# Reading a nanobody's interface with YgiN, one side chain at a time

The starting design was a 121-residue nanobody, modelled against the quinol monooxygenase YgiN from Micrococcales, where it lay across a helical patch and a neighboring loop and strand. All structures and binding effects described here were computed by a prediction model, not measured in a lab.

Target sequence: MTVALYAEFTATPGNLERVRTLIDEFAGVVRAEPGNIRFDAHSVEAHPASIFVYELYRDPAAFEAHLAAPAGAVFNRALTDLVEGGGSTLTMLAPVSISL

Starting nanobody: QVQLQESGGGLVQPGGSLRLSCAASGGTFSKAVMSWVRQAPGEGREWVSSISASGSATFYADSVKGRFTIARDNVKNTLYLLMDSLKSDDTAVYYCAKLYFDENSRLREHWGQGTQVTVSS

Residues are numbered sequentially along each chain, without an antibody numbering scheme.

The nanobody's first two binding loops, CDR1 and CDR2, covered the helical patch. Its V33 rested on target L67 and A68, while its S52 and S54 met target E64. Nearby, binder A57, F59 and framework residue W47 covered parts of the target between A65 and P70. The third loop, CDR3, followed the target from G85 to L90 and placed its E109 in a salt bridge with target R77.

Each round tested one change against the baseline, the best design up to that point.

## Round 1: S50A

S50A, in CDR2, came out far behind in the prediction. The serine had only grazed target A68, and the alanine variant could not be placed reliably. So light a contact does not explain the result, though the lost hydroxyl may have supported the nanobody's own structure.

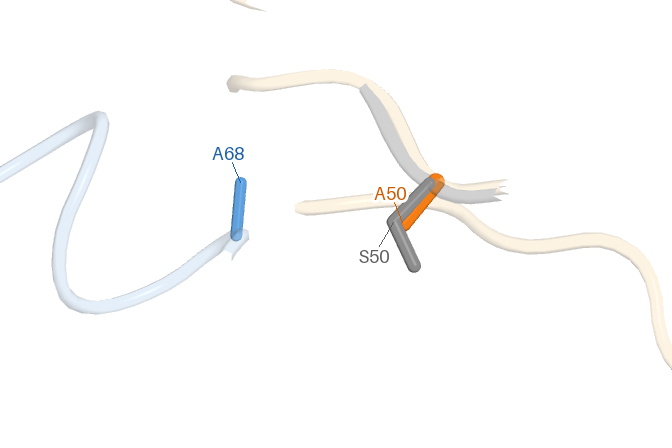
S50A laid onto the earlier design's pose near target A68, with the old side chain in gray, the new one in orange and the target in blue. These views use one predicted model apiece and draw its polar contacts as dashes; a bond that most other predictions lack is treated as absent in the text.

## Round 2: F59D

F59D was predicted to destabilize the complex severely. This CDR2 ring had covered target A65, A68, A69 and P70, and no dependable binding geometry emerged without it. A short, charged aspartate was probably a poor partner for that nonpolar surface.

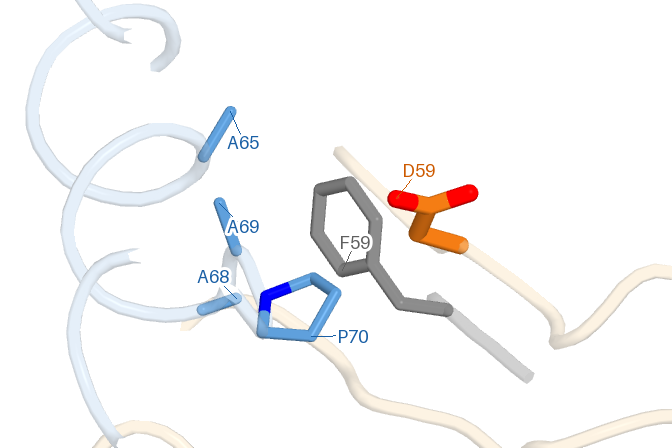
F59D beside target A65, A68, A69 and P70.

## Round 3: V33I

In CDR1, V33I was computed to be strongly unfavorable. Valine had nestled against target L67 and A68, whereas isoleucine left the nanobody's position uncertain. Isoleucine is just one carbon larger, which suggests there was little spare room.

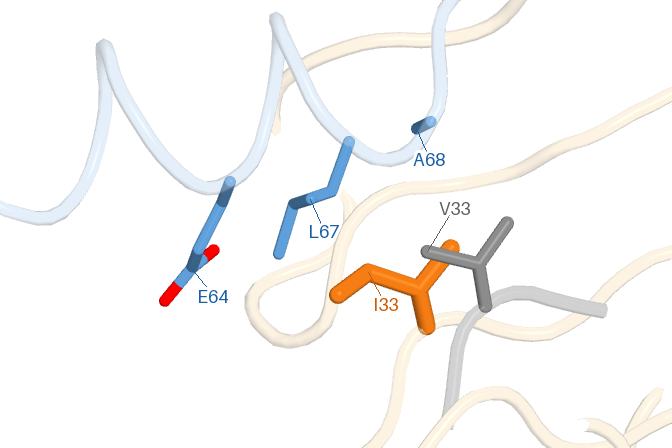
V33I with target E64, L67 and A68.

## Round 4: R108E

Reversing a CDR3 charge with R108E put the variant behind in the prediction. Arginine had hydrogen-bonded to the backbone of target G85, while glutamate found no lasting partner, and binder R106 also lost its hold on target G87. Arginine can donate hydrogen bonds to backbone carbonyls and glutamate cannot, a plausible reason for the difference.

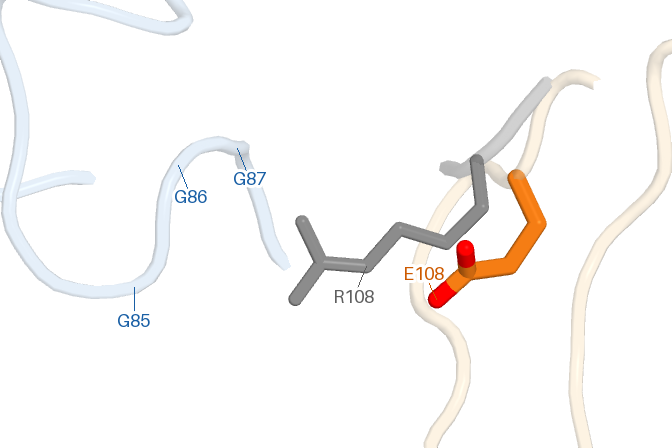
R108E next to target G85, G86 and G87.

## Round 5: A53S

A53S was computed to be unfavorable. The CDR2 alanine had sat at the fringe of target E64, and the serine variant had no trustworthy placement, so the contacts offered no explanation. The starting design remained the baseline.

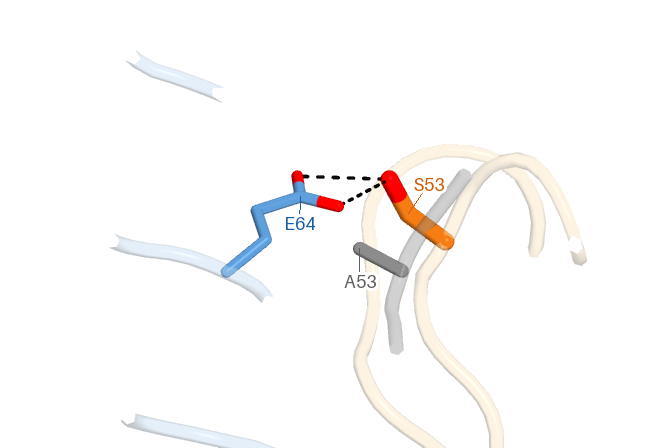
A53S near target E64.

## Round 6: L99Q

L99Q came out ahead in the prediction and became the baseline. Leucine, near the beginning of CDR3, had merely brushed target L67, but glutamine hydrogen-bonded to that residue's backbone. Its amide apparently made use of a polar group that a hydrocarbon side chain could not satisfy.

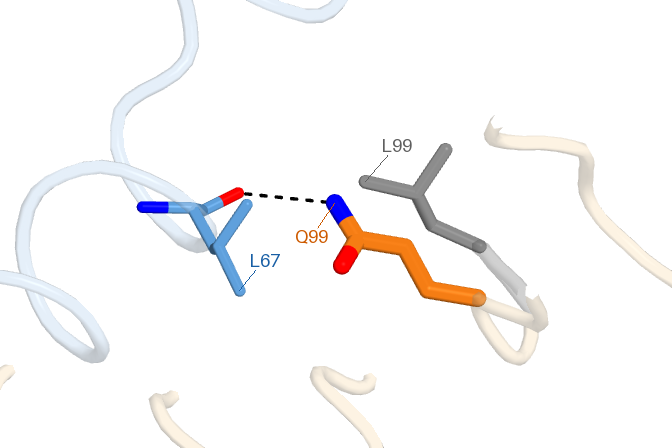
L99Q beside target L67.

## Round 7: F101L

F101L, also in CDR3, was predicted to stabilize the complex and was carried forward. Both side chains leaned on target L90, but new hydrogen bonds appeared elsewhere: from binder S56 to target E64, from binder R106 to the backbone of target E84, and between the backbones of binder L107 and target S88. The smaller leucine may have let the nanobody settle more closely.

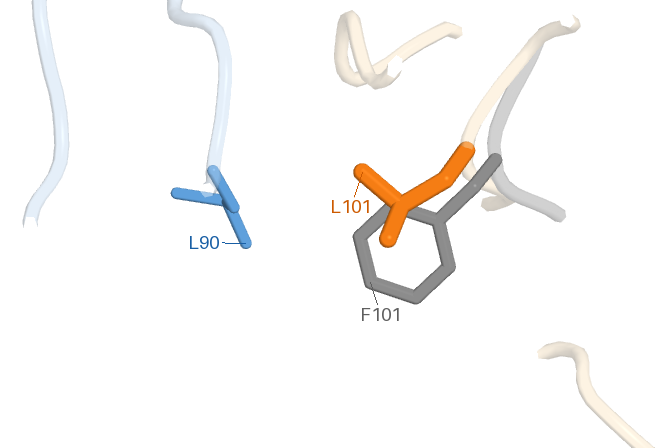
F101L against target L90.

## Round 8: S105G

S105G was computed to be about neutral and was not kept. This CDR3 position bonded to target L90 backbone to backbone, which glycine did as well. Binder R106 traded its contacts with target E84 and G85 for hydrogen bonds to the G85 and S88 backbones, and binder S56 lost its bond to target E64. Those shifts may have roughly canceled.

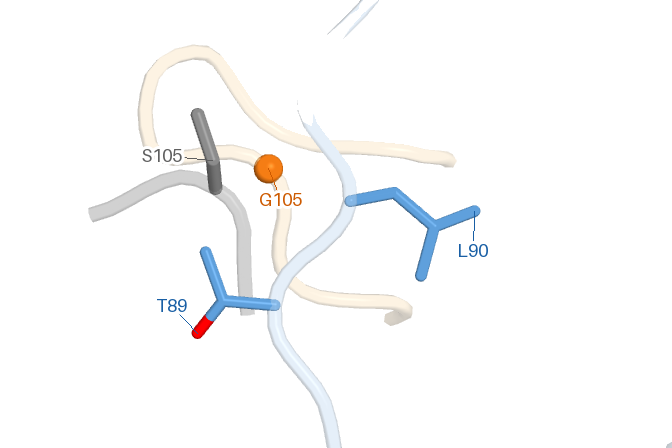
S105G alongside target T89 and L90.

## Round 9: R106H

With R106H, the design fell behind in the prediction. The CDR3 arginine had stretched over target G85, G87 and T89 and hydrogen-bonded to the backbones of target E84 and G87. Histidine made only a hydrogen bond to target T89, probably lacking the reach to span the loop.

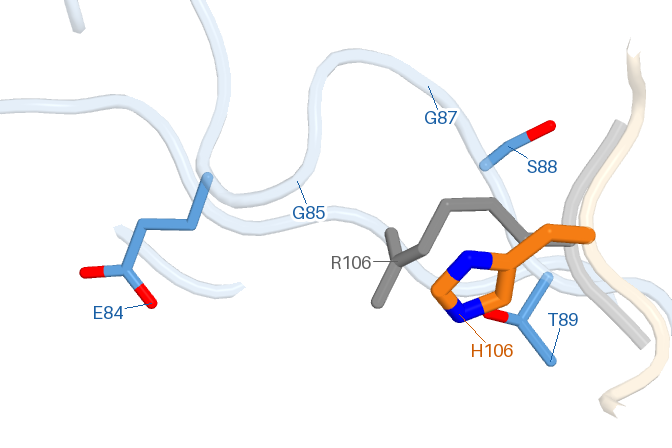
R106H with target E84, G85, G87, S88 and T89.

## Round 10: S52R

The prediction placed S52R far behind the baseline. In that baseline, this CDR2 serine both touched target E64 and hydrogen-bonded to it. Arginine can pair with glutamate in principle, yet no convincing complex emerged, suggesting that its bulk outweighed any charge attraction.

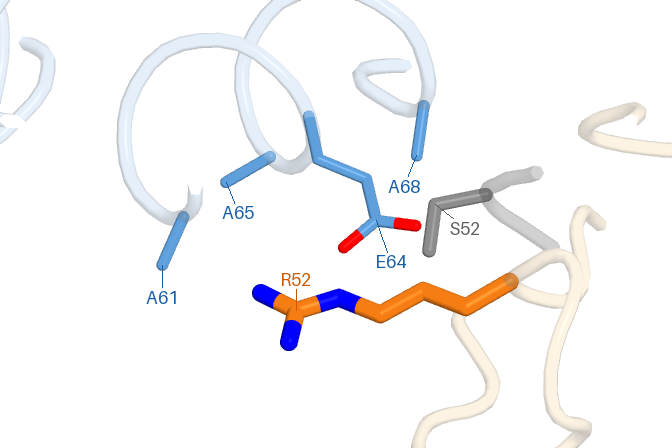
S52R among target A61, E64, A65 and A68.

## Round 11: L107W

L107W was computed to be favorable, and it joined L99Q/F101L in the baseline. The CDR3 leucine had rested on target L90. Tryptophan lay against target L67 and N76 instead, while preserving the backbone hydrogen bond to target S88. Its broad ring seems to have let one residue engage the helices and the loop together.

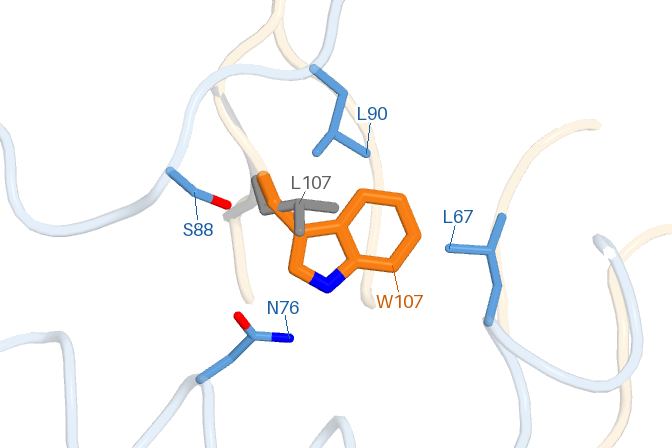
L107W with target L67, N76, S88 and L90.

## Round 12: V33L

V33L was predicted to be strongly destabilizing. Valine's fit against target L67 and A68 gave way to an uncertain placement of the nanobody. Leucine branches differently from isoleucine but is the same size, so the extra volume in CDR1 was the likelier problem.

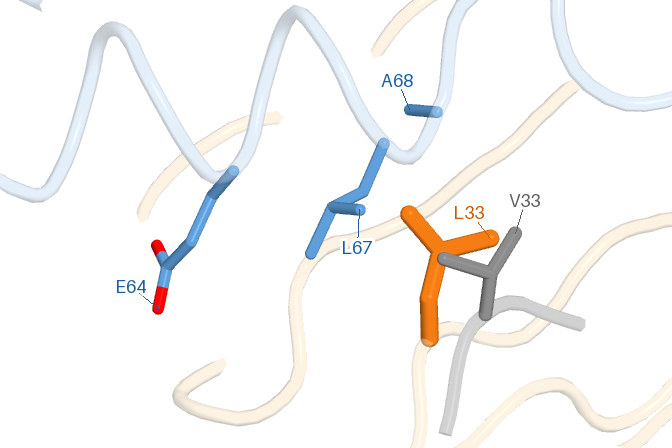
V33L near target E64, L67 and A68.

## Round 13: V33M

V33M came out far behind in the prediction. Methionine is unbranched and flexible, but it yielded no credible arrangement to replace valine's contact with target L67 and A68. Flexibility apparently could not make up for a longer side chain.

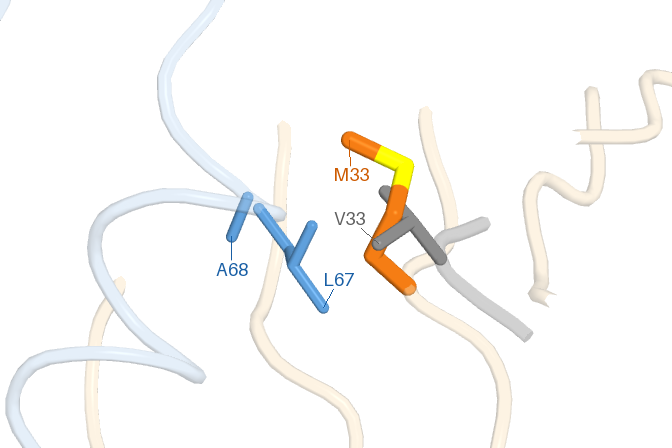
V33M beside target L67 and A68.

## Round 14: L101V

Shortening a CDR3 side chain with L101V was computed to be unfavorable. Valine scarcely reached target L90, where leucine had sat firmly. Binder S105 gained a hydrogen bond to that residue's backbone, but binder R106 left target T89, and binder W107 shifted onto target A73, losing target L67 and its backbone bond to S88. Leucine may therefore have helped position the rest of the loop.

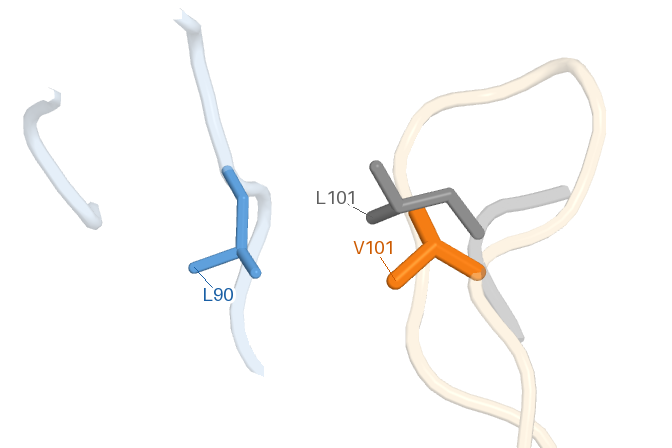
L101V next to target L90.

## Round 15: E109K

E109K was predicted to destabilize the complex greatly. The CDR3 glutamate had lain against target R77 in a salt bridge, and the lysine variant could not be positioned with confidence. The change probably replaced an attraction with repulsion between positive charges.

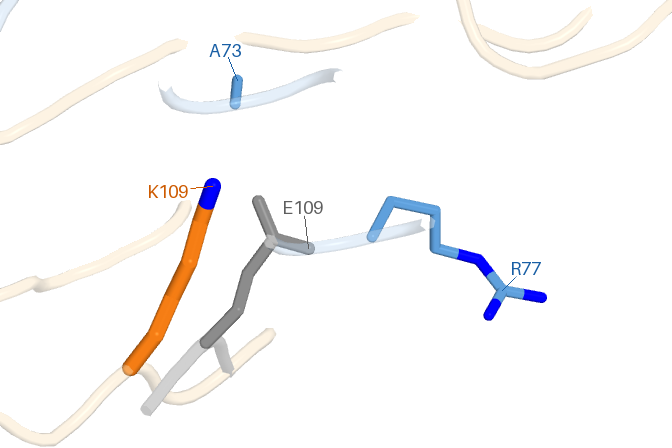
E109K with target A73 and R77.

## Round 16: L101D

L101D trailed the baseline in the prediction. Aspartate gave up leucine's contact with target L90 and found no consistent substitute. Binder R106 no longer lay against target G87 and T89, and binder W107 again moved from target L67 to A73. As with valine, losing a good nonpolar fit here seemed to disturb neighboring parts of CDR3.

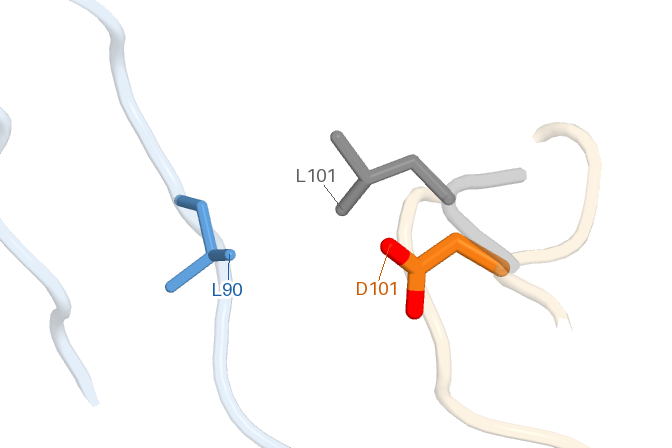
L101D near target L90.

## Round 17: E109Y

E109Y was computed to be highly unfavorable. Tyrosine settled against target A73 in place of the salt bridge to target R77, and binder R106 lost touch with target T89. Since tyrosine is neutral, repulsion alone could not account for this position's sensitivity.

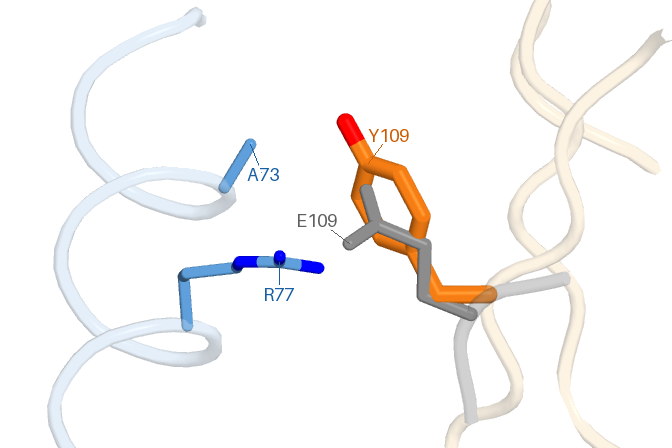
E109Y beside target A73 and R77.

## Round 18: G55S

G55S came out about level in the prediction, so the baseline kept its glycine. Either residue made only glancing contact with target E64. This CDR2 position appeared to have room for a small side chain but little use for one.

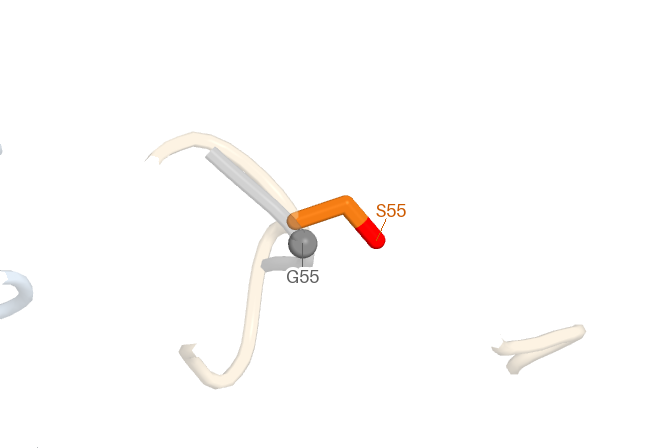
G55S, with no target residue close enough to be drawn.

## Round 19: E109S

E109S left the design far behind in the prediction. Serine made no persistent contact with the target, and the losses spread beyond the salt bridge: binder R106, W107 and W111 parted from target T89, N76 and R77, respectively. Positive, aromatic and small polar replacements had all fared badly, pointing to glutamate's negative charge as the likely requirement.

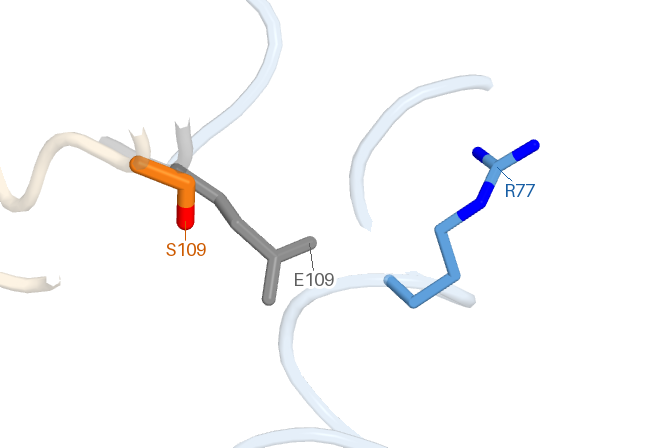
E109S near target R77.

## The final design

The best design in the series carried L99Q/F101L/L107W, all in CDR3, and came out far ahead of the start in the prediction.

Final nanobody: QVQLQESGGGLVQPGGSLRLSCAASGGTFSKAVMSWVRQAPGEGREWVSSISASGSATFYADSVKGRFTIARDNVKNTLYLLMDSLKSDDTAVYYCAKQYLDENSRWREHWGQGTQVTVSS

Its interface was modelled with confidence. CDR1 and CDR2 still covered the helical patch, while CDR3 followed the target's loop and strand and reached back to the helices. The hydrogen bond from binder Q99 seen in round 6 was not among the final contacts, so that residue's lasting role was less clear.

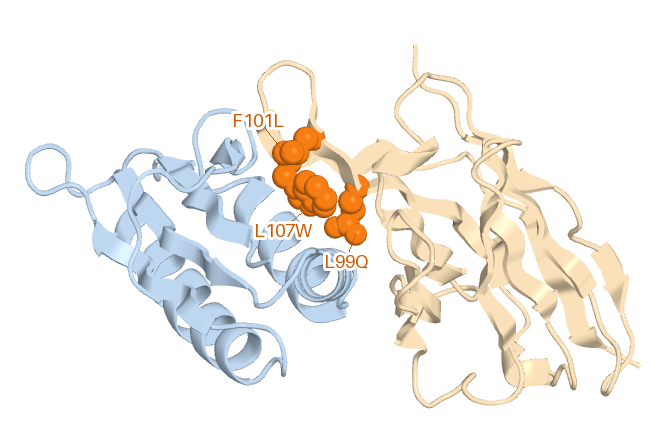
The final complex, with the target in pale blue, the nanobody in pale orange and the side chains that differ from the start as orange spheres.

## What this target wants from a binder

On the helical patch, the predictions favor a close fit. Binder F59 supplies a broad nonpolar face for the target's alanines and P70, V33 a compact one for target L67 and A68, and S52 a small hydrogen-bonding partner for target E64. They also favor keeping binder S50 and A53, for reasons the contacts do not reveal.

In the binder's CDR3, they favor glutamine over leucine at 99, leucine at 101 against target L90, and tryptophan at 107 against target L67 and N76. Long hydrogen-bond donors, the arginines at 106 and 108, suit the backbone of the target's glycine-rich loop, and glutamate at 109 complements target R77. Binder positions 55 and 105 appear to accept either glycine or serine.

The predictions argue most strongly against enlarging binder residues 33 or 52, putting aspartate at 59, removing the hydroxyl at 50, or giving up the negative charge at 109.